Biochemist: The target is a RelE/StbE-family mRNA interferase toxin, the toxin half of a type II toxin-antitoxin system from Candidatus Uhrbacteria. The binder is a nanobody. Residue numbers simply count along each chain as shown.

Target sequence: MYVIVPSKRFRRQVKQLRKADSKLLDQLNGAIETLRLGKTLPRQNNDHSLMGSMRKFRECHIAPDWLLIYRKDEKVLLLELTATGTHTKLFD
Starting nanobody, our first template: QVQLQESGGGLVQAGESLRLSCAASGGPLYGLNMGWFRQAPGKEREFVASISYNGGNTYAMDFVKGRFTISRDNSKNTLYLQMNSLKPEDTAVYYCAAVYFEEDSTDPEDFSYWGQGTQVTVSS

Modelled complex:
């Protein structure tokens, strides 16, 4: 449905996650597939818009302290994967 | 979890062709870059060829250039390796491997998912 566009930051962070936690990586990829198909994430992912100047971006929780930051461009059906990591790593 | 299963190996004579298949299942396949590695007895596992998740980029090592062609059919979730003009030096166990979003690696440590391998034996 959507074409996935991973950022350079996201690719690096996924590479680090892949080495550290394969179960969490599987959860991340499951969430990405749900978003790619144009489906709504389950409630436990706490998917929501970021605030202020970043309100075009969304955040969801892959685990309690592991986030996916993304943006959908609905006009051209792009799913931009911006970053993934702990809250501290992403917003520090 | 992604699972990979190779098939199509066997015994052939030098100069013949063989087509390997790798079926992928058990997880989301979009974003999954795939490749082939091989391991001859007493040698380290070596990269053969890879193809990006969107099918746009392929890469093959010089030792198979012009003889092996990697392809994928995403509607069947299957990766292929067409091996032509086989040589005894191509004798090895061939492994299918996959990784999400990592397009440029030839390093086995960068791949997350592996098949069990299929034996290719080329006699002279």
């Amino acid at each position: 449905m959507y074409v996935i566009v991973p950022s350079k930051r996201f690719r690096r962070q996924v590479k680090q996650l892949r080495k550290a936690d394969s179960k969490l990586l599987d959860q991340l990829n499951g969430a990405i597939e749900t978003l790619r198909l144009g489906k709504t994430l389950p409630r436990q992912n706490n998917d929501h818009s970021l605030m202020g100047s970043m309100r075009k971006f969304r955040e969801c929780h892959i685990a309690p302290d592991w986030l996916l930051i993304y943006r959908k461009d609905e006009k051209v059906l792009l799913l931009e994967l911006t970053a993934t990591g702990t809250h501290t790593k992403l917003f520090d | 979890q992604v699972q990979l299963q190779e098939s199509g190996g066997g015994l052939v004579q030098a100069g013949e062709s063989l087509r390997l298949s790798c079926a992928a299942s058990g997880g989301p396949l979009y974003g999954l870059n795939m490749g082939w590695f091989r391991q001859a007895p007493g040698k380290e596992r070596e990269f053969v060829a890879s193809i990006s998740y969107n099918g746009g980029n392929t890469y093959a090592m010089d030792f198979v250039k012009g003889r092996f062609t990697i392809s994928r059919d995403n509607s069947k979730n299957t990766l292929y390796l067409q091996m032509n003009s086989l040589k005894p030096e191509d004798t090895a166990v061939y492994y299918c491997a996959a990784v999400y979003f990592e397009e440029d690696s030839t390093d086995p440590e960068d791949f997350s998912y592996w098949g069990q391998g299929t034996q290719v034996t080329v006699s002279s």

Structural biologist: Every structure and every verdict on binding here is computed; none of it was measured at the bench.

Biochemist: Begin in CDR1. True or false: Tyr30Leu strengthens binding to the target.

Structural biologist: False; binding is predicted to get weaker. In the template, the binder's Tyr30 rests against the target's Ile4, on a strand, and Arg36, on a helix. The leucine variant has no reliable modelled pose, so its new contacts can't be read. Leucine is greasy enough for Ile4, but it lacks the aromatic ring, which probably matters beside Arg36. Tyr30 stays.

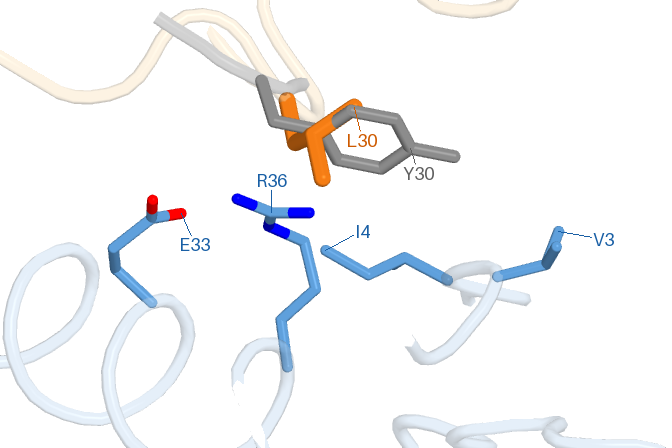
Tyr30Leu near the target's Ile4 and Arg36, with the old side chain in gray, the new one in orange and target residues in blue. In every panel, a dashed line is a polar contact in that particular model; the text follows the consensus of the predictions, so the two can differ.

Biochemist: Same position, different chemistry. Relative to the template, would Tyr30Lys favor binding?

Structural biologist: No; it is predicted to disfavor binding. The contacts at stake are again those with Ile4 and Arg36, and again the model gives no dependable placement for the variant. Lysine also lacks the ring, and its positive charge is probably a poor neighbor for Arg36. The template is unchanged.

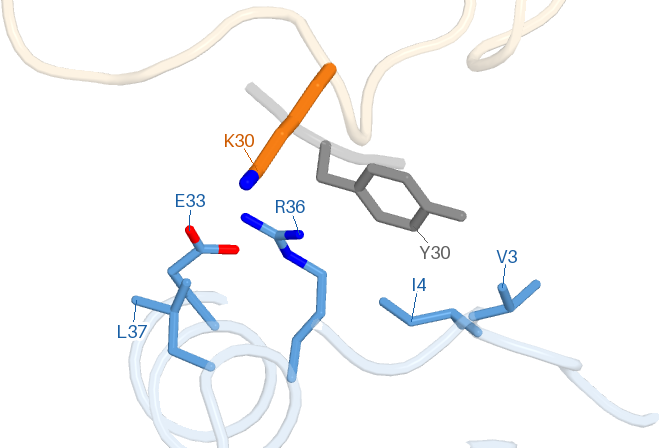
Tyr30Lys laid onto the earlier design's pose, near the target's Ile4, Glu33 and Arg36.

Biochemist: Now to CDR3. Explain how Tyr113Ile changes binding.

Structural biologist: It erodes binding, by prediction. Tyr113 hydrogen-bonds to the target's Asp26 in the template. The isoleucine variant doesn't settle into a pose we can trust, but an isoleucine side chain can't form a hydrogen bond at all, so losing that polar partner is a likely reason. Tyr113 is kept.

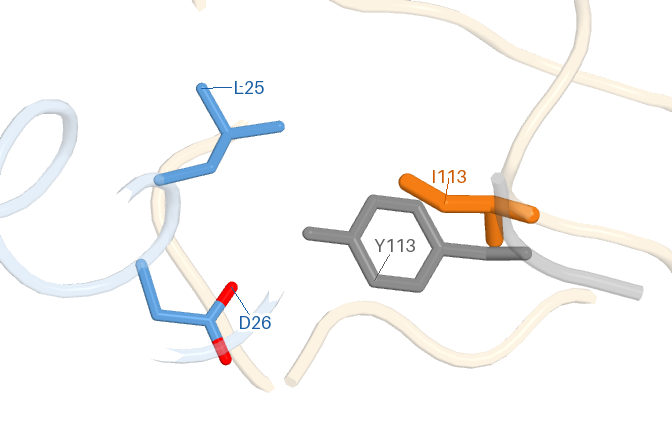
Tyr113Ile near the target's Leu25 and Asp26.

Biochemist: True or false: Phe101Gly, also in CDR3, strengthens binding to the target.

Structural biologist: False; the variant is predicted to bind less well. Phe101 sits in a greasy part of the site, touching the target's Pro6 and Leu81 on strands and Phe10 and Ile32 on helices. Glycine has no side chain to put there, which presumably leaves that surface uncovered. The variant's own pose is uncertain. Phe101 remains.

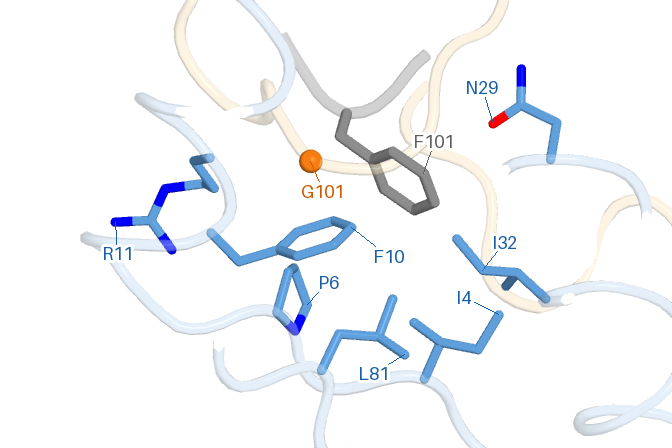
Phe101Gly near the target's Pro6, Phe10, Ile32 and Leu81.

Biochemist: One residue earlier, then. Relative to the template, would Tyr100Arg favor binding?

Structural biologist: Yes, it is predicted to. Position 100 touches the target's Asn29 both before and after, so its own contact doesn't explain the gain. What changes is Tyr30, in CDR1: its side chain now hydrogen-bonds to the backbone of Asn29 and also touches Ile32 and Glu33. That better-seated tyrosine may account for the improvement. Tyr100Arg is carried forward into the new template.

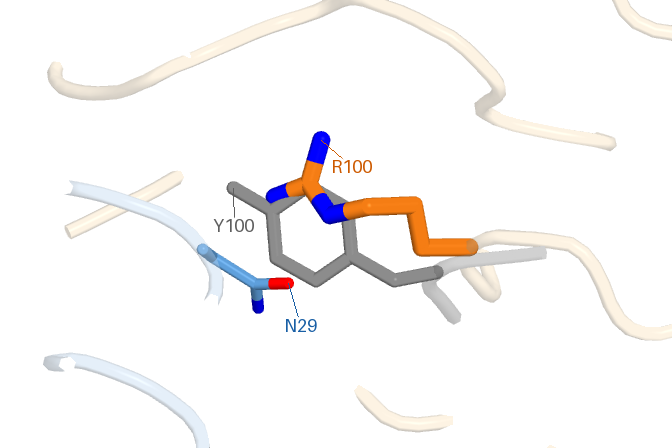
Tyr100Arg near the target's Asn29.

Biochemist: With Arg100 in place, explain how Phe101Leu changes binding.

Structural biologist: It sharply weakens binding, according to the prediction. In this template, Phe101 touches the target's Ile4, Pro6, Phe10, Arg11 and Leu81. Leucine is greasy too, but smaller and not aromatic, so it probably fills this region poorly. No firm pose emerges for the variant, and Phe101 stays.

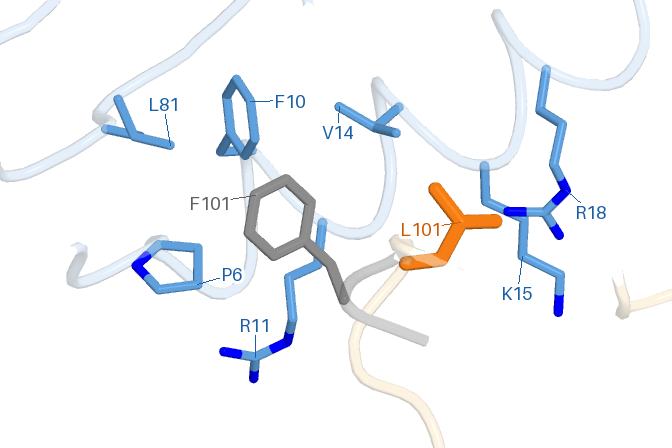
Phe101Leu laid onto the earlier design's pose, near the target's Pro6, Phe10, Arg11 and Leu81.

Biochemist: True or false: Phe101Ile strengthens binding to the target.

Structural biologist: False; a large loss is predicted. The same contacts are at risk, and the variant's placement is again unreliable. Isoleucine shares leucine's shortcoming: it is hydrophobic, but has no flat ring to lay against this surface. The template keeps Phe101.

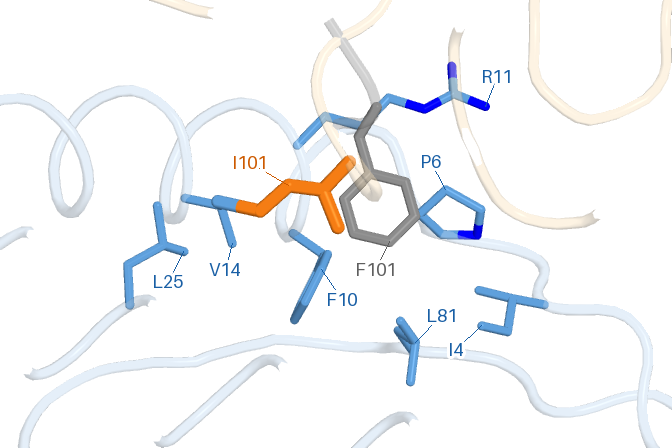
Phe101Ile near the target's Ile4, Pro6, Phe10, Arg11 and Leu81.

Biochemist: Tyr30 gained contacts when Arg100 came in. Relative to this newer template, would Tyr30Leu favor binding?

Structural biologist: No; it is predicted to disfavor binding here as well. This time the pose is readable. Leu30 still touches the target's Ile4, Ile32 and Glu33, but loses Arg36 and the hydrogen bond to the backbone of Asn29. Elsewhere, Tyr53 in CDR2 picks up Ile4 and Pro6, while Glu102 loses a salt bridge with Lys15. Leucine's lack of a polar group is a plausible part of the problem. Tyr30 stays.

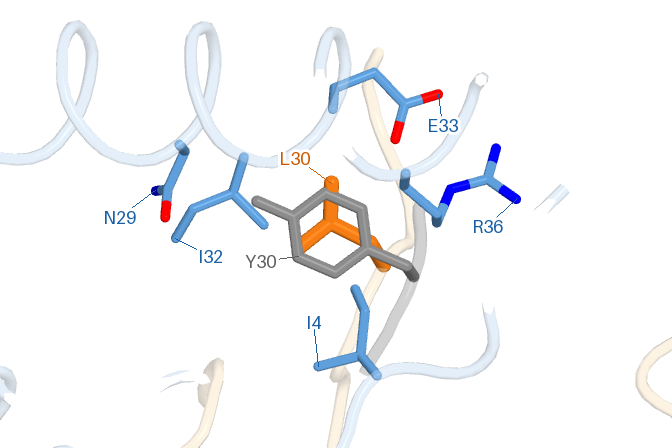
Tyr30Leu, on the template with Arg100, near the target's Ile4, Asn29, Ile32, Glu33 and Arg36.

Biochemist: Explain how Val99Ala, at the start of this CDR3 stretch, changes binding.

Structural biologist: It badly erodes binding, the prediction says. Yet Val99 only grazes the target's Arg18 in the template, and the variant has no trustworthy pose. The contacts don't explain so large a loss. Val99 is retained.

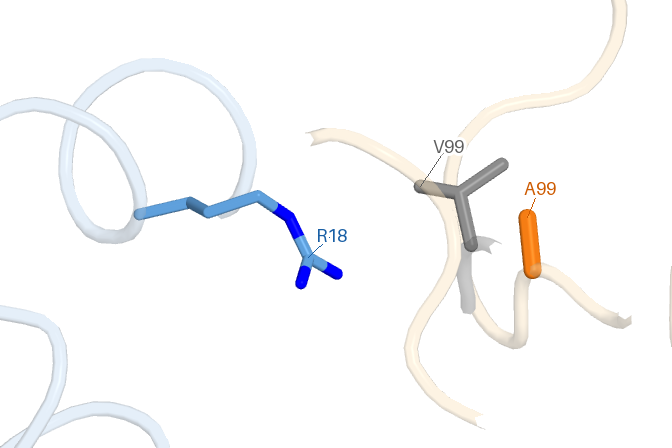
Val99Ala near the target's Arg18.

Biochemist: Back to position 100. True or false: Arg100His strengthens binding to the target.

Structural biologist: False; binding is predicted to weaken. His100 still touches the target's Asn29 and even adds a hydrogen bond to it, and Tyr113 regains its hydrogen bond to Asp26. But Tyr30 loses its hydrogen bond to the Asn29 backbone and its contacts with Ile32 and Glu33, the very ones that appeared with Arg100. Those losses may outweigh the gains. Arg100 remains in the template.

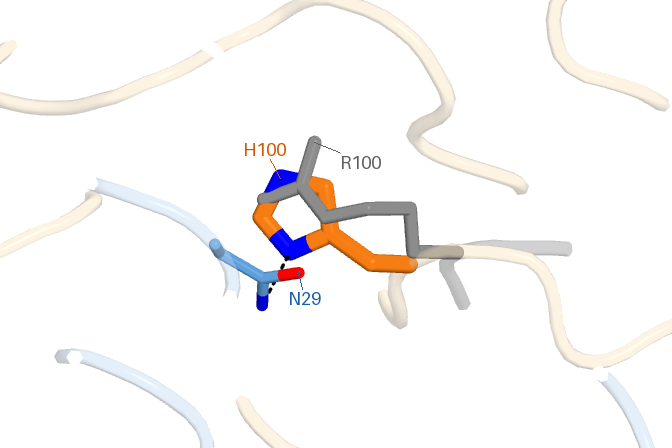
Arg100His near the target's Asn29.

Biochemist: Relative to the template, would Phe101Trp favor binding?

Structural biologist: Yes, binding is predicted to improve. Trp101 keeps the target's Ile4, Pro6, Phe10 and Leu81, reaches Val14, and hydrogen-bonds to Asn29 through its side chain and to Arg11 through its backbone. Tyr30 exchanges its Asn29 hydrogen bond for one to Glu33, and Pro28 lets go of Glu33. Tryptophan probably suits the spot because it is a larger aromatic that also carries a polar N-H. The new template has Arg100 and Trp101.

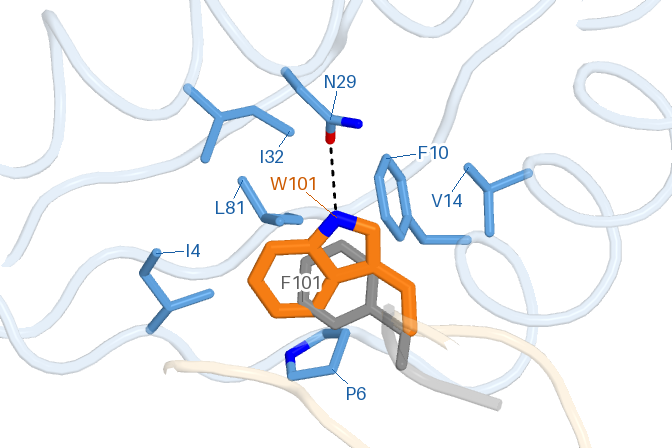
Phe101Trp near the target's Ile4, Pro6, Phe10, Val14, Asn29, Ile32 and Leu81.

Biochemist: Next door is an acidic residue. Explain how Glu102Asp changes binding.

Structural biologist: It weakens binding, by prediction. Asp102 keeps the salt bridge with the target's Arg18 and the contact with Lys15, but no longer lies along Arg18. Glu103 also loses its salt bridge with Lys15, and Trp101 its backbone hydrogen bond to Arg11. The charge is unchanged, so the shorter side chain is the likely culprit. Glu102 stays.

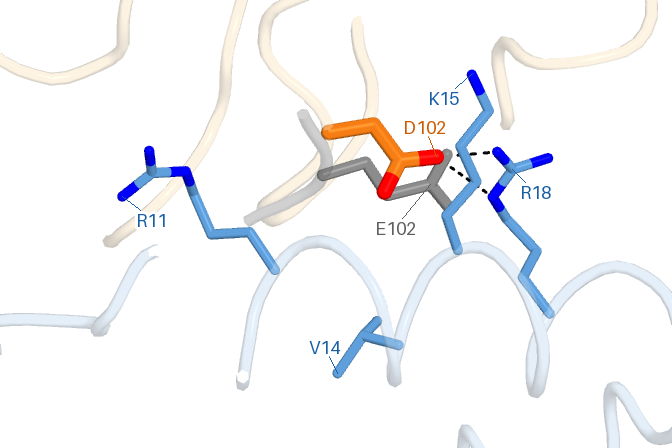
Glu102Asp near the target's Lys15 and Arg18.

Biochemist: True or false: Asn33Ala, in CDR1, strengthens binding to the target.

Structural biologist: False; the predicted loss is large. Asn33 makes only a marginal contact with the target's Arg11, and Ala33 makes no lasting one. Around it, Tyr53 loses Pro6 while Trp101 gains Ile32, a mixed picture that doesn't account for the size of the drop. Asn33 is kept.

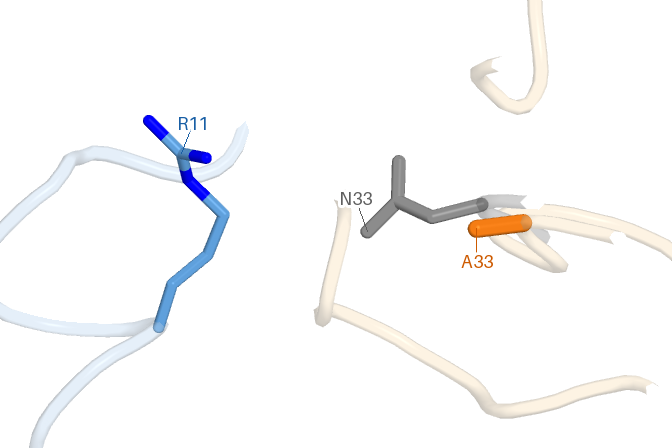
Asn33Ala near the target's Arg11.

Biochemist: Relative to the template, would Asp110Glu, late in CDR3, favor binding?

Structural biologist: No; it is predicted to disfavor binding strongly. Glu110 still forms salt bridges with the target's Lys15, Arg18 and Lys19. However, Glu103 loses its salt bridge with Lys15, and Asp104 loses one with Arg11. The longer side chain may disturb how the neighboring acids pair up. Asp110 remains.

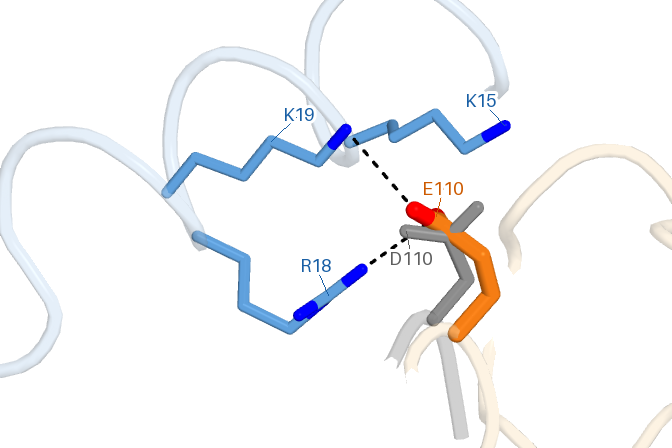
Asp110Glu near the target's Lys15, Arg18 and Lys19.

Biochemist: Explain how Glu103Asp changes binding.

Structural biologist: It leaves predicted binding about as it was. Glu103 pairs with the target's Lys15, whereas Asp103 pairs with Arg11, and Asp104 gives up its own salt bridge with Arg11. One basic partner replaces another, so keeping the negative charge is probably what preserves binding. With no gain, the template retains Glu103.

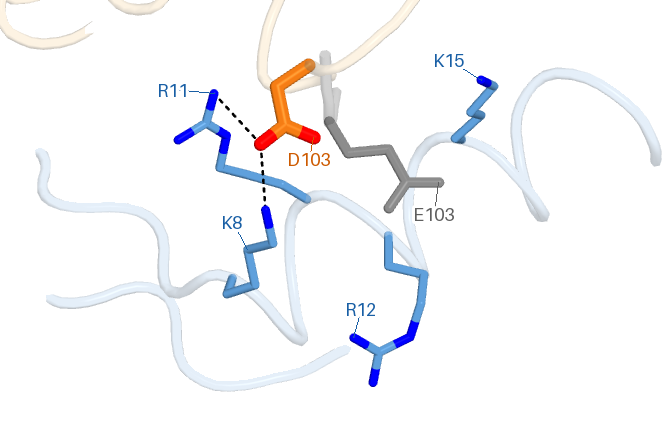
Glu103Asp near the target's Arg11, Arg12 and Lys15.

Biochemist: True or false: Glu102Tyr strengthens binding to the target.

Structural biologist: False; binding is predicted to become much weaker. Glu102 forms a salt bridge with the target's Arg18 and also touches Lys15. Tyrosine brings bulk but no negative charge, which is likely a poor trade between two basic residues. The variant's pose can't be trusted in detail. Glu102 stays.

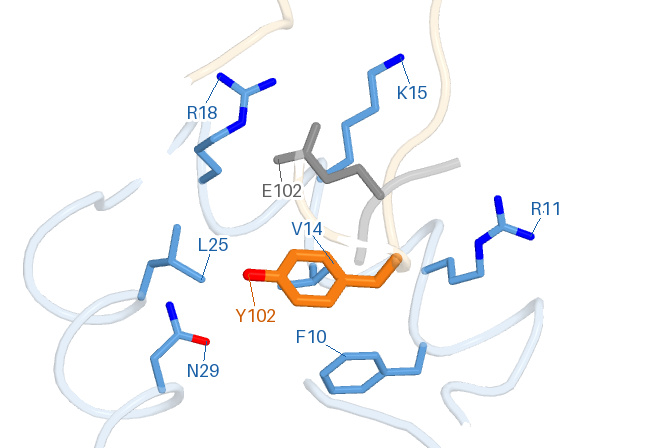
Glu102Tyr laid onto the earlier design's pose, near the target's Lys15 and Arg18.

Biochemist: And relative to the template, would Asp110Phe favor binding?

Structural biologist: No; a large loss is predicted. Asp110 has salt bridges with the target's Lys15, Arg18 and Lys19, and phenylalanine can form none of them. Losing the charge is the probable reason, though the model doesn't place the variant clearly. Asp110 is kept.

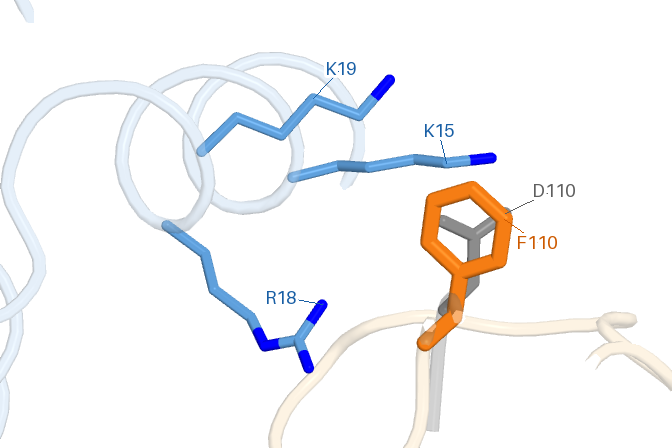
Asp110Phe near the target's Lys15, Arg18 and Lys19.

Biochemist: Return to CDR1. Explain how Pro28Trp changes binding.

Structural biologist: It boosts binding, by prediction. Pro28 has no lasting contact in this template. Trp28 covers the target's Asn29, Ile32 and Glu33, and hydrogen-bonds to Glu33. Tyr30 and Tyr53 both now hydrogen-bond to the backbone of Ile4, though Tyr30 gives up Glu33. A broad aromatic with a polar N-H probably suits this mixed helix surface. Trp28 joins Arg100 and Trp101 in the template.

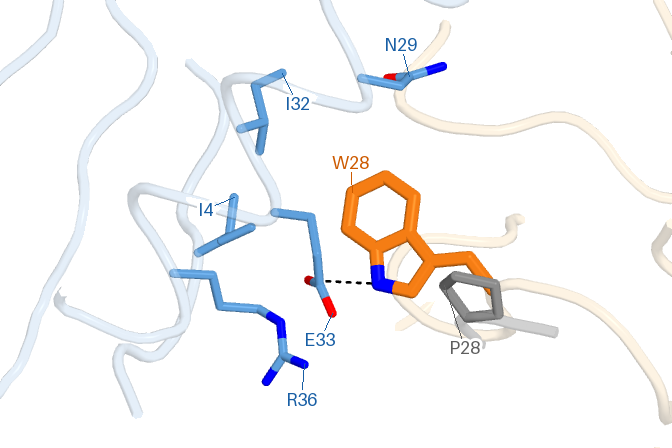
Pro28Trp near the target's Asn29, Ile32 and Glu33.

Biochemist: True or false: Trp28Ser strengthens binding to the target.

Structural biologist: False; binding is predicted to get weaker. Ser28 keeps a hydrogen bond to the target's Glu33 but loses the contacts with Asn29 and Ile32. That suggests the hydrogen bond alone isn't enough and the ring's surface matters. Trp28 stays.

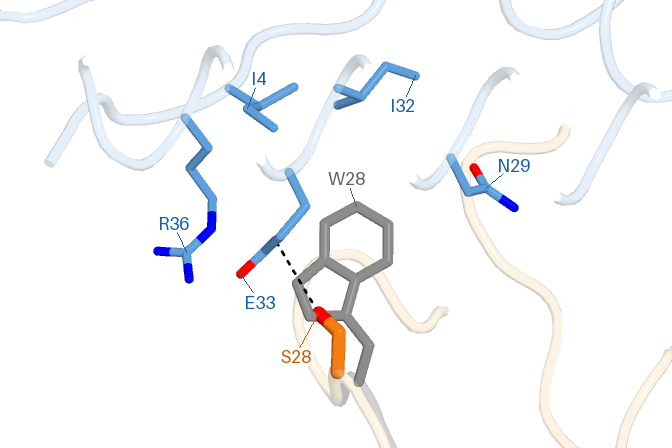
Trp28Ser near the target's Asn29, Ile32 and Glu33.

Biochemist: So which design comes out best overall?

Structural biologist: The one carrying Pro28Trp + Tyr100Arg + Phe101Trp, predicted to bind far better than the starting nanobody.

Best design: QVQLQESGGGLVQAGESLRLSCAASGGWLYGLNMGWFRQAPGKEREFVASISYNGGNTYAMDFVKGRFTISRDNSKNTLYLQMNSLKPEDTAVYYCAAVRWEEDSTDPEDFSYWGQGTQVTVSS

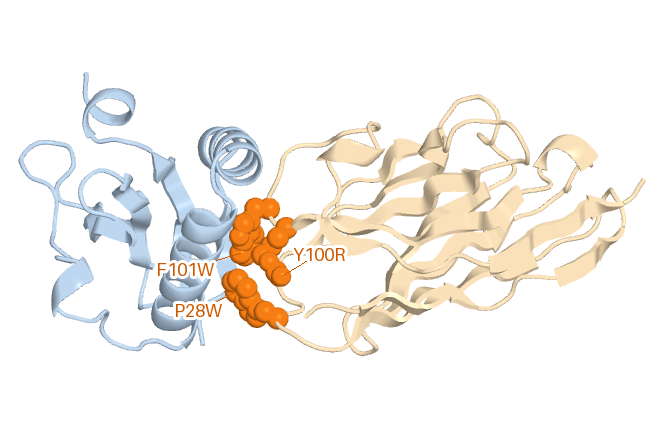
The whole final complex, with the target in pale blue, the binder in pale orange and the side chains that differ from the start as orange spheres.

Biochemist: What does this target want from a binder?

Structural biologist: The predictions favor three things. First, a large aromatic at position 101, over the greasy surface formed by the target's Ile4, Phe10, Val14, Ile32 and Leu81. Tryptophan does better than phenylalanine, while leucine, isoleucine and glycine all fall short.

Second, aromatics in CDR1. Tyr30 outperforms leucine and lysine beside Ile4 and Arg36, and Trp28 outperforms proline and serine along Asn29, Ile32 and Glu33.

Third, acids facing the basic helix residues Lys15, Arg18 and Lys19. Position 102 favors glutamate and position 110 aspartate. Swapping one acid for the other costs binding at both, and uncharged aromatics cost a great deal. Position 103 tolerates either acid.

Biochemist: And where should a reader be more careful?

Structural biologist: At position 100, arginine is favored over tyrosine and histidine, but its benefit seems to come indirectly, perhaps through Tyr30. Tyr113 is favored over isoleucine, though only that one replacement was tried. Val99 and Asn33 are best left alone: alanine is predicted to be very costly at each, for reasons the contacts don't reveal. Tyr53 touches Ile4 and Pro6 in the final model, but it was never varied, so its importance is untested even by prediction.